# Side-chain replacements in a minibinder for a DUF1905 protein

The target is a DUF1905 domain-containing protein.

Target sequence: MPEFHAEVRTEARANPFIELPEAMVLALGAGKRPPLKTTINGVPYRTRVAVYGGKYYLGLRQDVVKATGAVPGSTARISLELDEAPREVEVPADLARALAATPDAKAAFDGLAFTHRKEYVRWVEEAKRLETRRTRIARMVVMLQQGVKTPG

Starting minibinder: QEDEINMDQKDFKEYKKENPELVREARRRVREEAEIDEDEDPDLFFIFLLMELKKLLRARRKRNQ

A model of the two together, with the target as the first chain:
């Protein structure tokens, strides 16, 4: 896995980011926005390339900055690798049963991006009362049937 | 450190109230020009938004010359 170095940058006091060399992104052979298994200063981080103004970027969440030491103004040691393994979302049993009982909703859910699947599951799990949880599961099924990609 | 990030978001809320048309245009441009999953990476989206705001302000200053 070839490594390279890149400056860690920020705008105002937002979370930092790294601009990726175009050649490194395209050499992966998966287009402009591949999902990635990266290492940053030896610490693994899974993310997806963003494109803006013909340039390629990784955003660094605050927890990643803390774990990697990749503060603005520093130079980070980076490796990139395609993330070809599907990212899994753990679906609780009651939600899984409701999806299985409604094949078109199940298909719509399985076709969602990982982040959207995670958001729907989190929305269901955030319900503190069982009645609210049951209502959200029923609403999720209907929203999926209608092509709604996120709960909010 | 947590307050710093929240303060940036709080400062932006007031900026948006004072500059609603400029922020709306900047968001429109980011959505048109960037390839980004806003829900997966809202902080990077915000950075692109700030970059667009800078471009719009620079263009406005140039017109006023």
């Amino acid at each position: 896995m070839p490594e390279f170095h890149a400056e860690v940058r920020t705008e105002a006091r937002a979370n930092p980011f790294i601009e990726l060399p175009e050649a490194m992104v395209l050499a992966l052979g998966a287009g402009k926005r591949p999902p990635l298994k990266t290492t940053i200063n030896g610490v693994p981080y899974r993310t997806r390339v963003a494109v803006y103004g013909g340039k390629y970027y990784l955003g660094l969440r605050q927890d990643v900055v803390k774990a990697t030491g990749a503060v603005p103004g520093s130079t980070a040691r980076i490796s990139l690798e395609l993330d070809e393994a599907p990212r899994e979302v753990e679906v609780p049993a009651d939600l899984a049963r409701a999806l299985a009982a409604t094949p078109d909703a199940k298909a719509a859910f399985d076709g969602l991006a990982f982040t959207h699947r995670k958001e729907y599951v989190r929305w269901v799990e955030e319900a503190k009362r069982l009645e609210t949880r049951r209502t959200r599961i029923a609403r999720m099924v209907v929203m999926l049937q209608q092509g709604v990609k996120t709960p909010g | 450190q947590e307050d710093e990030i929240n303060m940036d978001q709080k400062d932006f809320k007031e900026y948006k109230k004072e500059n609603p048309e400029l922020v709306r245009e900047a968001r429109r441009r980011v959505r048109e020009e960037a390839e980004i999953d806003e829900d997966e990476d809202p902080d990077l989206f915000f950075i692109f938004l700030l970059m667009e705001l800078k471009k719009l302000l620079r263009a406005r200053r140039k017109r006023n010359q």

All structures and effects described here were computed, with designs judged at the predicted interface, and none was measured.

## 1. Positions 35, 47 and 48

The binder replacements E35->N, I47->Q and F48->Y gave a large predicted loss against the starting design, the initial reference. Loop residue E35 had made backbone hydrogen bonds with target R33 and V51. On the binder's third helix, I47 had rested against target E11, A14 and F17, and F48 against A50, Y52 and Y57. The variant could not be placed reliably, perhaps because polar groups suit this largely hydrophobic patch poorly.

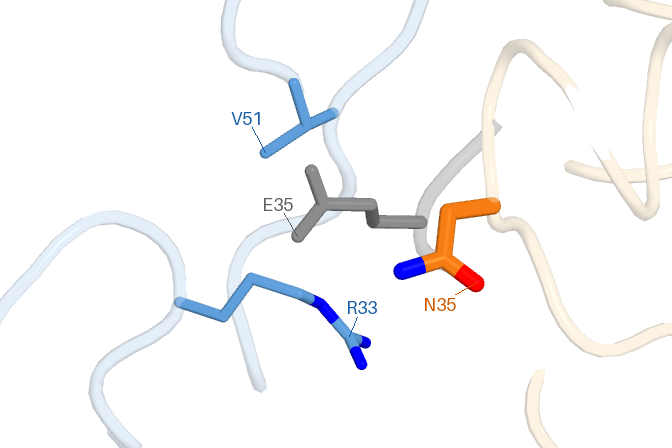
E35->N overlaid on the reference pose near target R33 and V51, with the old side chain gray, the new one orange and target residues blue. Dashes in these pictures mark polar contacts in a single prediction; the text goes by what most predictions agree on, which may be fewer bonds.

## 2. Positions 43 and 54

With D43->L and K54->Y, both in the third helix, predicted binding was sharply reduced and the pose became uncertain. D43 had hydrogen-bonded to target N15, and K54 had formed a salt bridge with target E11. Leucine has no polar side-chain group and tyrosine no positive charge, so either replacement could have been costly.

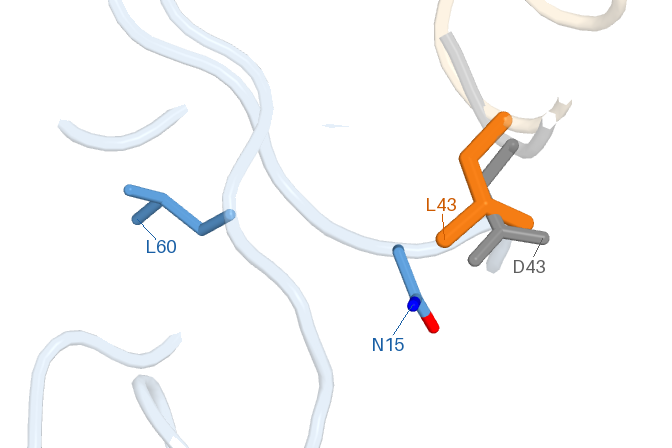
D43->L beside target N15 and L60.

## 3. Positions 50 and 52

L50->R with E52->V was computed to be strongly unfavorable. Binder L50 had leaned on target E11, while binder E52 had hydrogen-bonded to target Y52. Valine cannot make that side-chain bond and favors helices less, but with no dependable pose the cause stayed open.

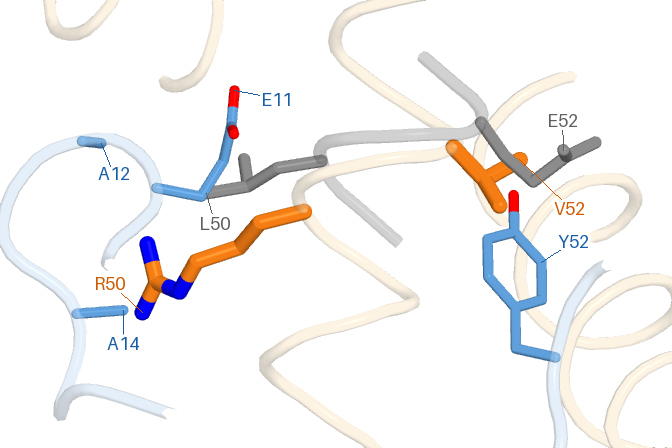
L50->R and E52->V overlaid on the reference pose near target E11, A12, A14 and Y52.

## 4. Positions 8, 40 and 43

Combining D8->S, E40->S and D43->Y produced a predicted loss. The original acids had paired with target R13, R87 and N15, respectively, the first two through salt bridges. The variant's placement was doubtful, but removing negative charge plausibly weakened attraction to this arginine-rich surface.

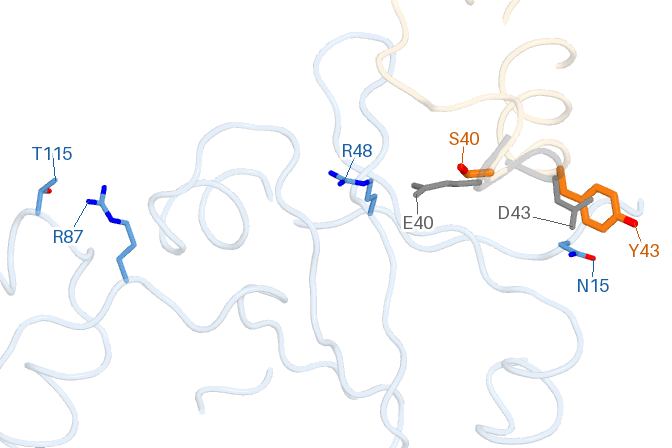
D43->Y and E40->S with target N15, R48, R87 and T115.

## 5. Positions 5 and 37

The loop replacements I5->V and D37->N led to a large predicted loss, with no trustworthy pose. I5 had made no lasting contact, whereas D37 had formed salt bridges with target R33 and R48. Asparagine keeps aspartate's shape without its charge, making this the likelier cause, though it was not tested alone.

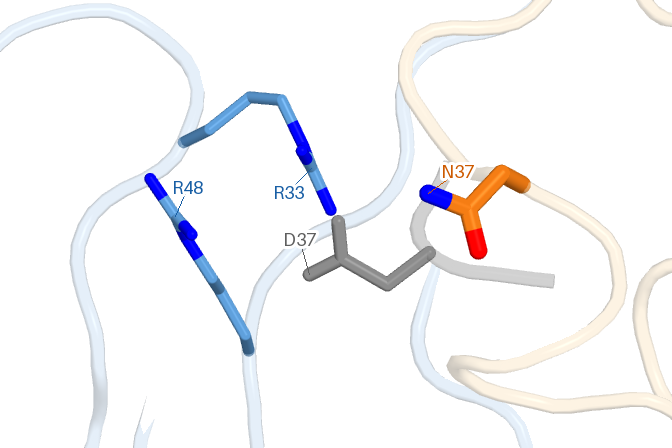
D37->N overlaid on the reference pose near target R33 and R48.

## 6. Positions 8 and 43

Predicted binding was reduced by D8->L and D43->L. The pose was again unclear, and leucines could supply neither the salt bridge to target R13 nor the hydrogen bond to target N15.

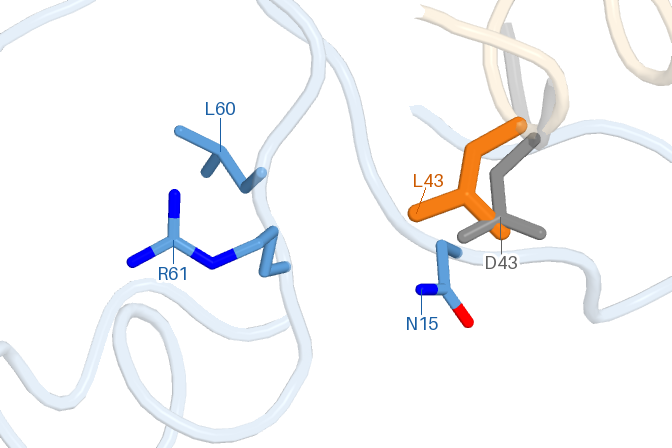
D43->L near target N15, L60 and R61.

## 7. Positions 51 and 54

M51->F and K54->R brought a predicted gain, and this variant became the reference. Binder M51 had lain against target F17 and Y52; the phenylalanine met E11 and Y52 instead. R54 kept the salt bridge to target E11, although binder L50 lost touch with that residue. A rigid ring may fit beside the tyrosine better than flexible methionine, but the replacements were not separated.

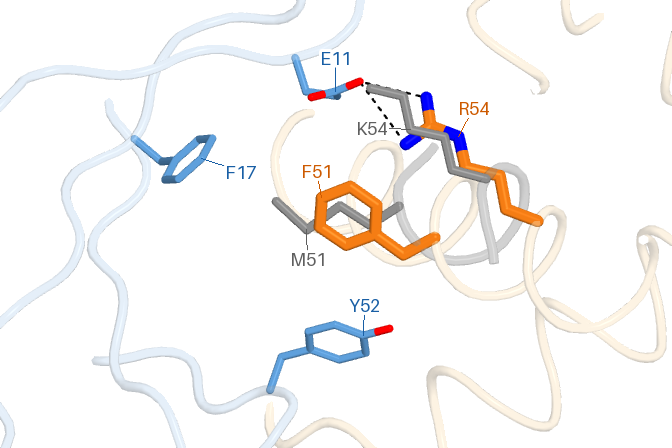
M51->F and K54->R with target E11, F17 and Y52.

## 8. Positions 37 and 39

The pair D37->S and D39->L was computed to be unfavorable. In the reference, D37 had formed a salt bridge with target R33, and D39 had grazed target E119 and R122. Neither new residue held a contact. Binder E40 picked up the bridge to R33, apparently without compensating for a less acidic loop.

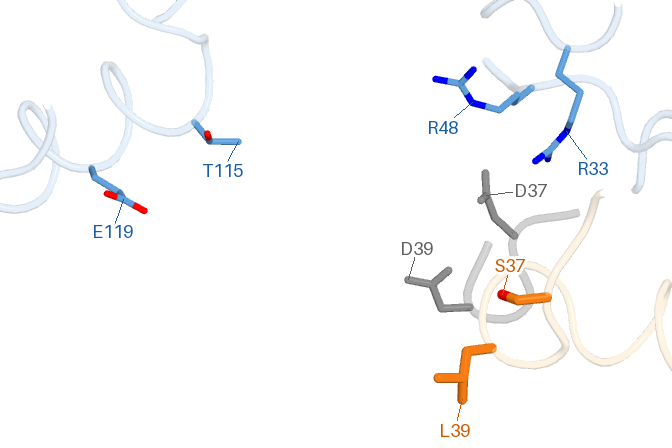
D39->L and D37->S near target R33, R48, T115 and E119.

## 9. Positions 37 and 51

A large predicted loss followed D37->Y and F51->P, and no reliable complex emerged. Tyrosine removed the charge facing target R33. Proline removed the ring lying against target E11 and Y52 and, lacking a backbone NH, may also have disrupted the third helix.

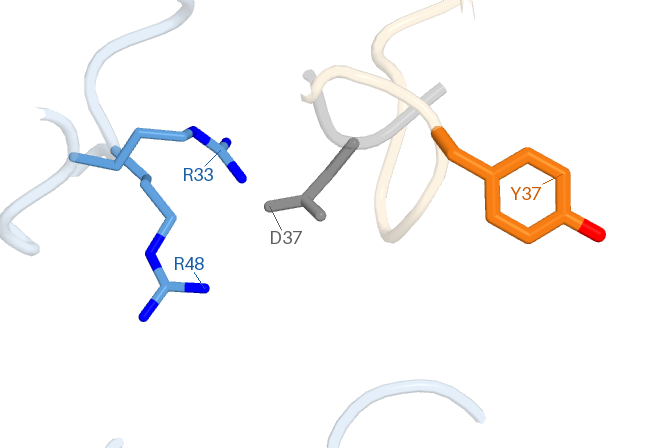
D37->Y overlaid on the reference pose near target R33 and R48.

## 10. Positions 35 and 44

E35->P with L44->V reduced predicted binding and shifted the pose. P35 still touched target R33 but lost the backbone hydrogen bonds to R33 and V51, consistent with proline's inability to donate one. The shorter V44 no longer reached target F17 and only brushed A50 and G59. New contacts elsewhere with target R13 and Y52 evidently fell short of compensating.

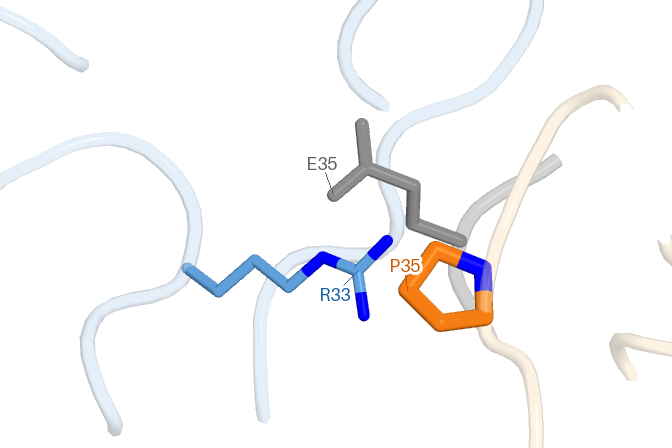
E35->P beside target R33, with the old binder overlaid on the new pose.

## 11. Positions 34, 48 and 55

Together, A34->I, F48->Y and K55->G were computed to be highly unfavorable, leaving the pose unresolved. All the original residues had touched target Y52, K55 only lightly. Isoleucine's bulk or tyrosine's hydroxyl may have crowded the site, and glycine may have loosened the helix.

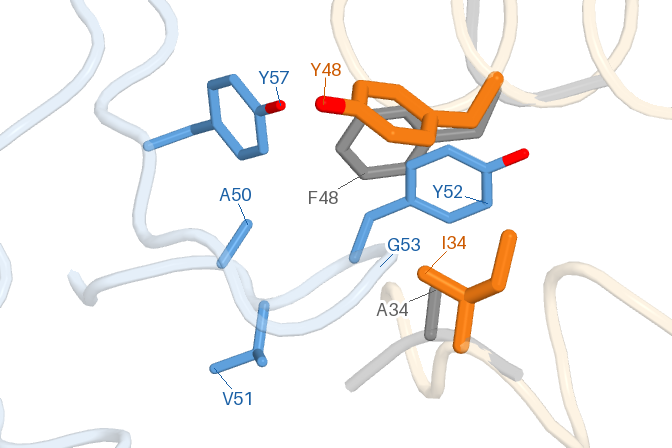
F48->Y and A34->I overlaid on the reference pose near target A50, V51, Y52, G53 and Y57.

## 12. Positions 9, 33 and 47

Predicted binding was improved by Q9->L, E33->V and I47->V, all carried into the new reference. Binder E33, in the second helix, had merely skimmed target G53; V33 made a backbone hydrogen bond with it and settled against target Y52. V47 kept target F17 but gave up E11 and A14, and L9 made no stable contact. Binder N6 and M7 also gained hydrogen bonds to target R13. The added backbone pairing may explain the gain, though no single replacement can be credited.

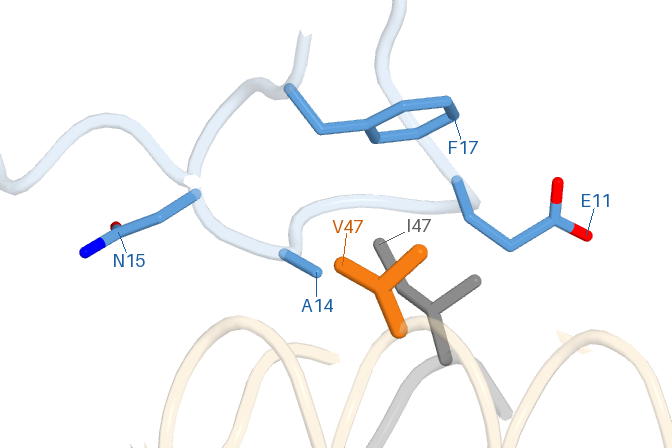
I47->V with target E11, A14, N15 and F17.

## 13. Positions 45 and 54

F45->Y and R54->K yielded a predicted gain and were both kept in the reference. The restored lysine retained the salt bridge to target E11 and also lay closely against it, while binder F48 gained contact with target V51. Position 45 stayed clear of the target, so any effect there was probably indirect. The lysine's return suggests that arginine was not essential to the gain in variant 7.

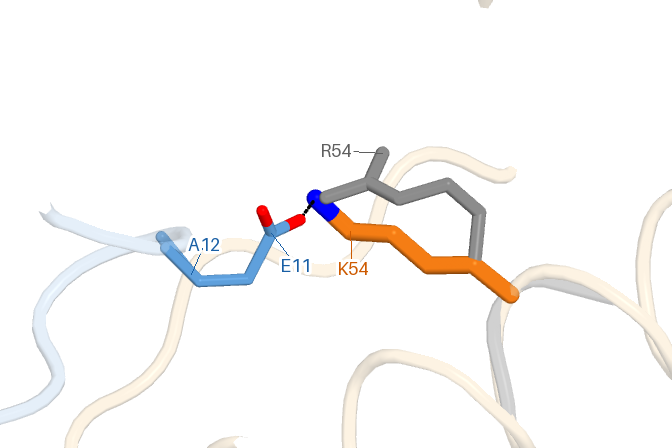
R54->K near target E11 and A12, with the old binder overlaid on the new pose.

## 14. Positions 46 and 52

F46->W and E52->P caused a large predicted loss. Tryptophan touched target A14 as phenylalanine had, but proline lost the hydrogen bond to target Y52 and scarcely reached it. Salt bridges to target R13 and R87 also disappeared, though one to R48 formed. Proline may have strained the helix.

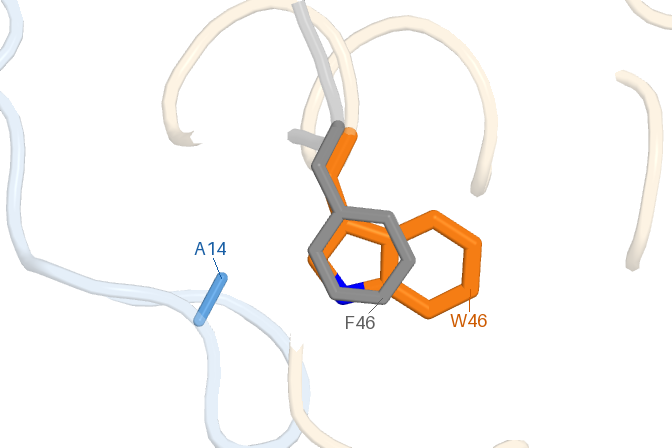
F46->W beside target A14.

## 15. Positions 37 and 52

For D37->E with E52->H, predicted binding was greatly reduced. H52 preserved the hydrogen bond and close contact with target Y52, while E37 lost aspartate's faint contacts with target R33 and T115. Binder E40 switched from target R87 to R33, and binder L44 left target Y57. These modest changes do not readily explain so large a loss.

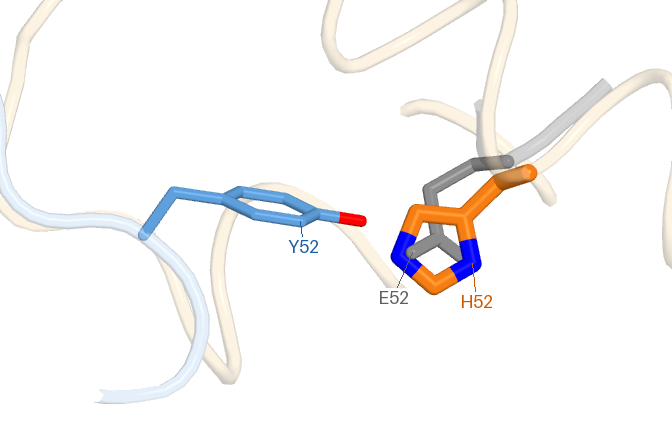
E52->H beside target Y52.

## 16. Positions 39 and 52

D39->E and E52->S left predicted binding essentially unchanged, so the reference stayed. E39 lost aspartate's salt bridge to target R122. S52 still hydrogen-bonded to target Y52 and added a backbone bond, although binder K55 lost its own bond to that tyrosine. Position 52 therefore seems not to require a charge.

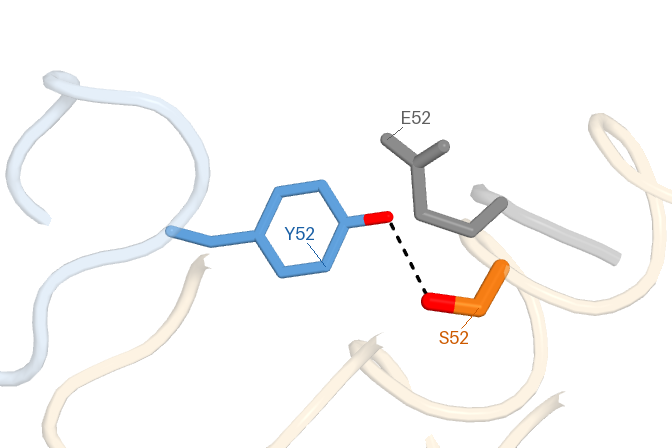
E52->S beside target Y52.

## 17. Positions 29, 43 and 44

The set R29->H, D43->G and L44->M gave a predicted loss. Position 29 remained away from the target. G43 lost the hydrogen bond to target N15, and M44 kept target F17, Y57 and G59 but not L58. Every variant that replaced D43 fared worse, suggesting that its bond matters, though other replacements were always present.

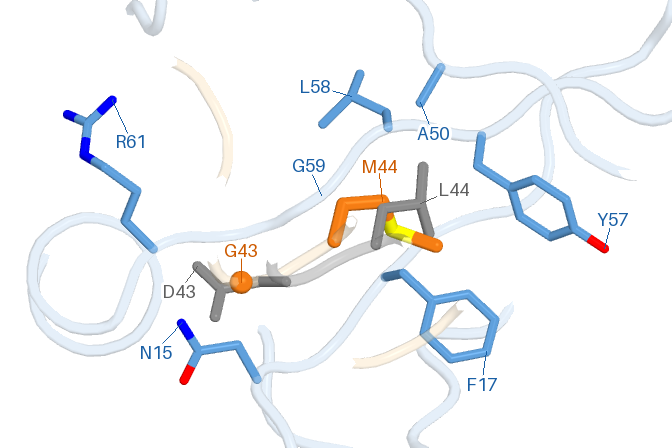
L44->M and D43->G with target N15, F17, A50, Y57, L58, G59 and R61.

## What this target wants from a binder

The best design was variant 13, a large predicted gain over the start with a confidently modelled interface. It carried Q9->L, E33->V, F45->Y, I47->V and M51->F.

Final sequence: QEDEINMDLKDFKEYKKENPELVREARRRVREVAEIDEDEDPDLYFVFLLFELKKLLRARRKRNQ

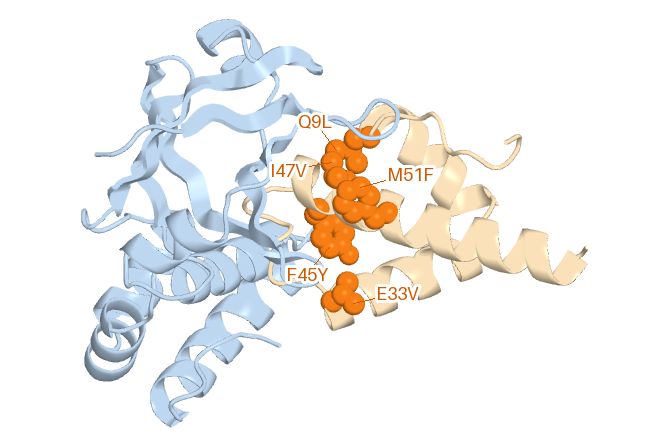
The final complex, with the target pale blue, the binder pale orange and side chains that differ from the start as orange spheres.

The predictions favor a hydrophobic face on the binder's third helix, with L44, V47, F48 and F51 covering target F17, A50, Y52 and Y57. Nearby, they favor V33 and a small A34 against target Y52, and backbones at binder positions 33 and 35 that can hydrogen-bond with target G53, R33 and V51.

Around this core, they favor acids at binder positions 8, 11, 39 and 40, facing target R13, R122 and R87, and aspartate at 37 near target R33, though its contacts varied. They also favor D43 for target N15, a positive residue at 54 for target E11, and glutamate or serine at 52 for target Y52.

They disfavor stripping the acids, adding a hydroxyl to F48, and placing proline at 35, 51 or 52. Because replacements always came in groups, each single-position preference remains an inference.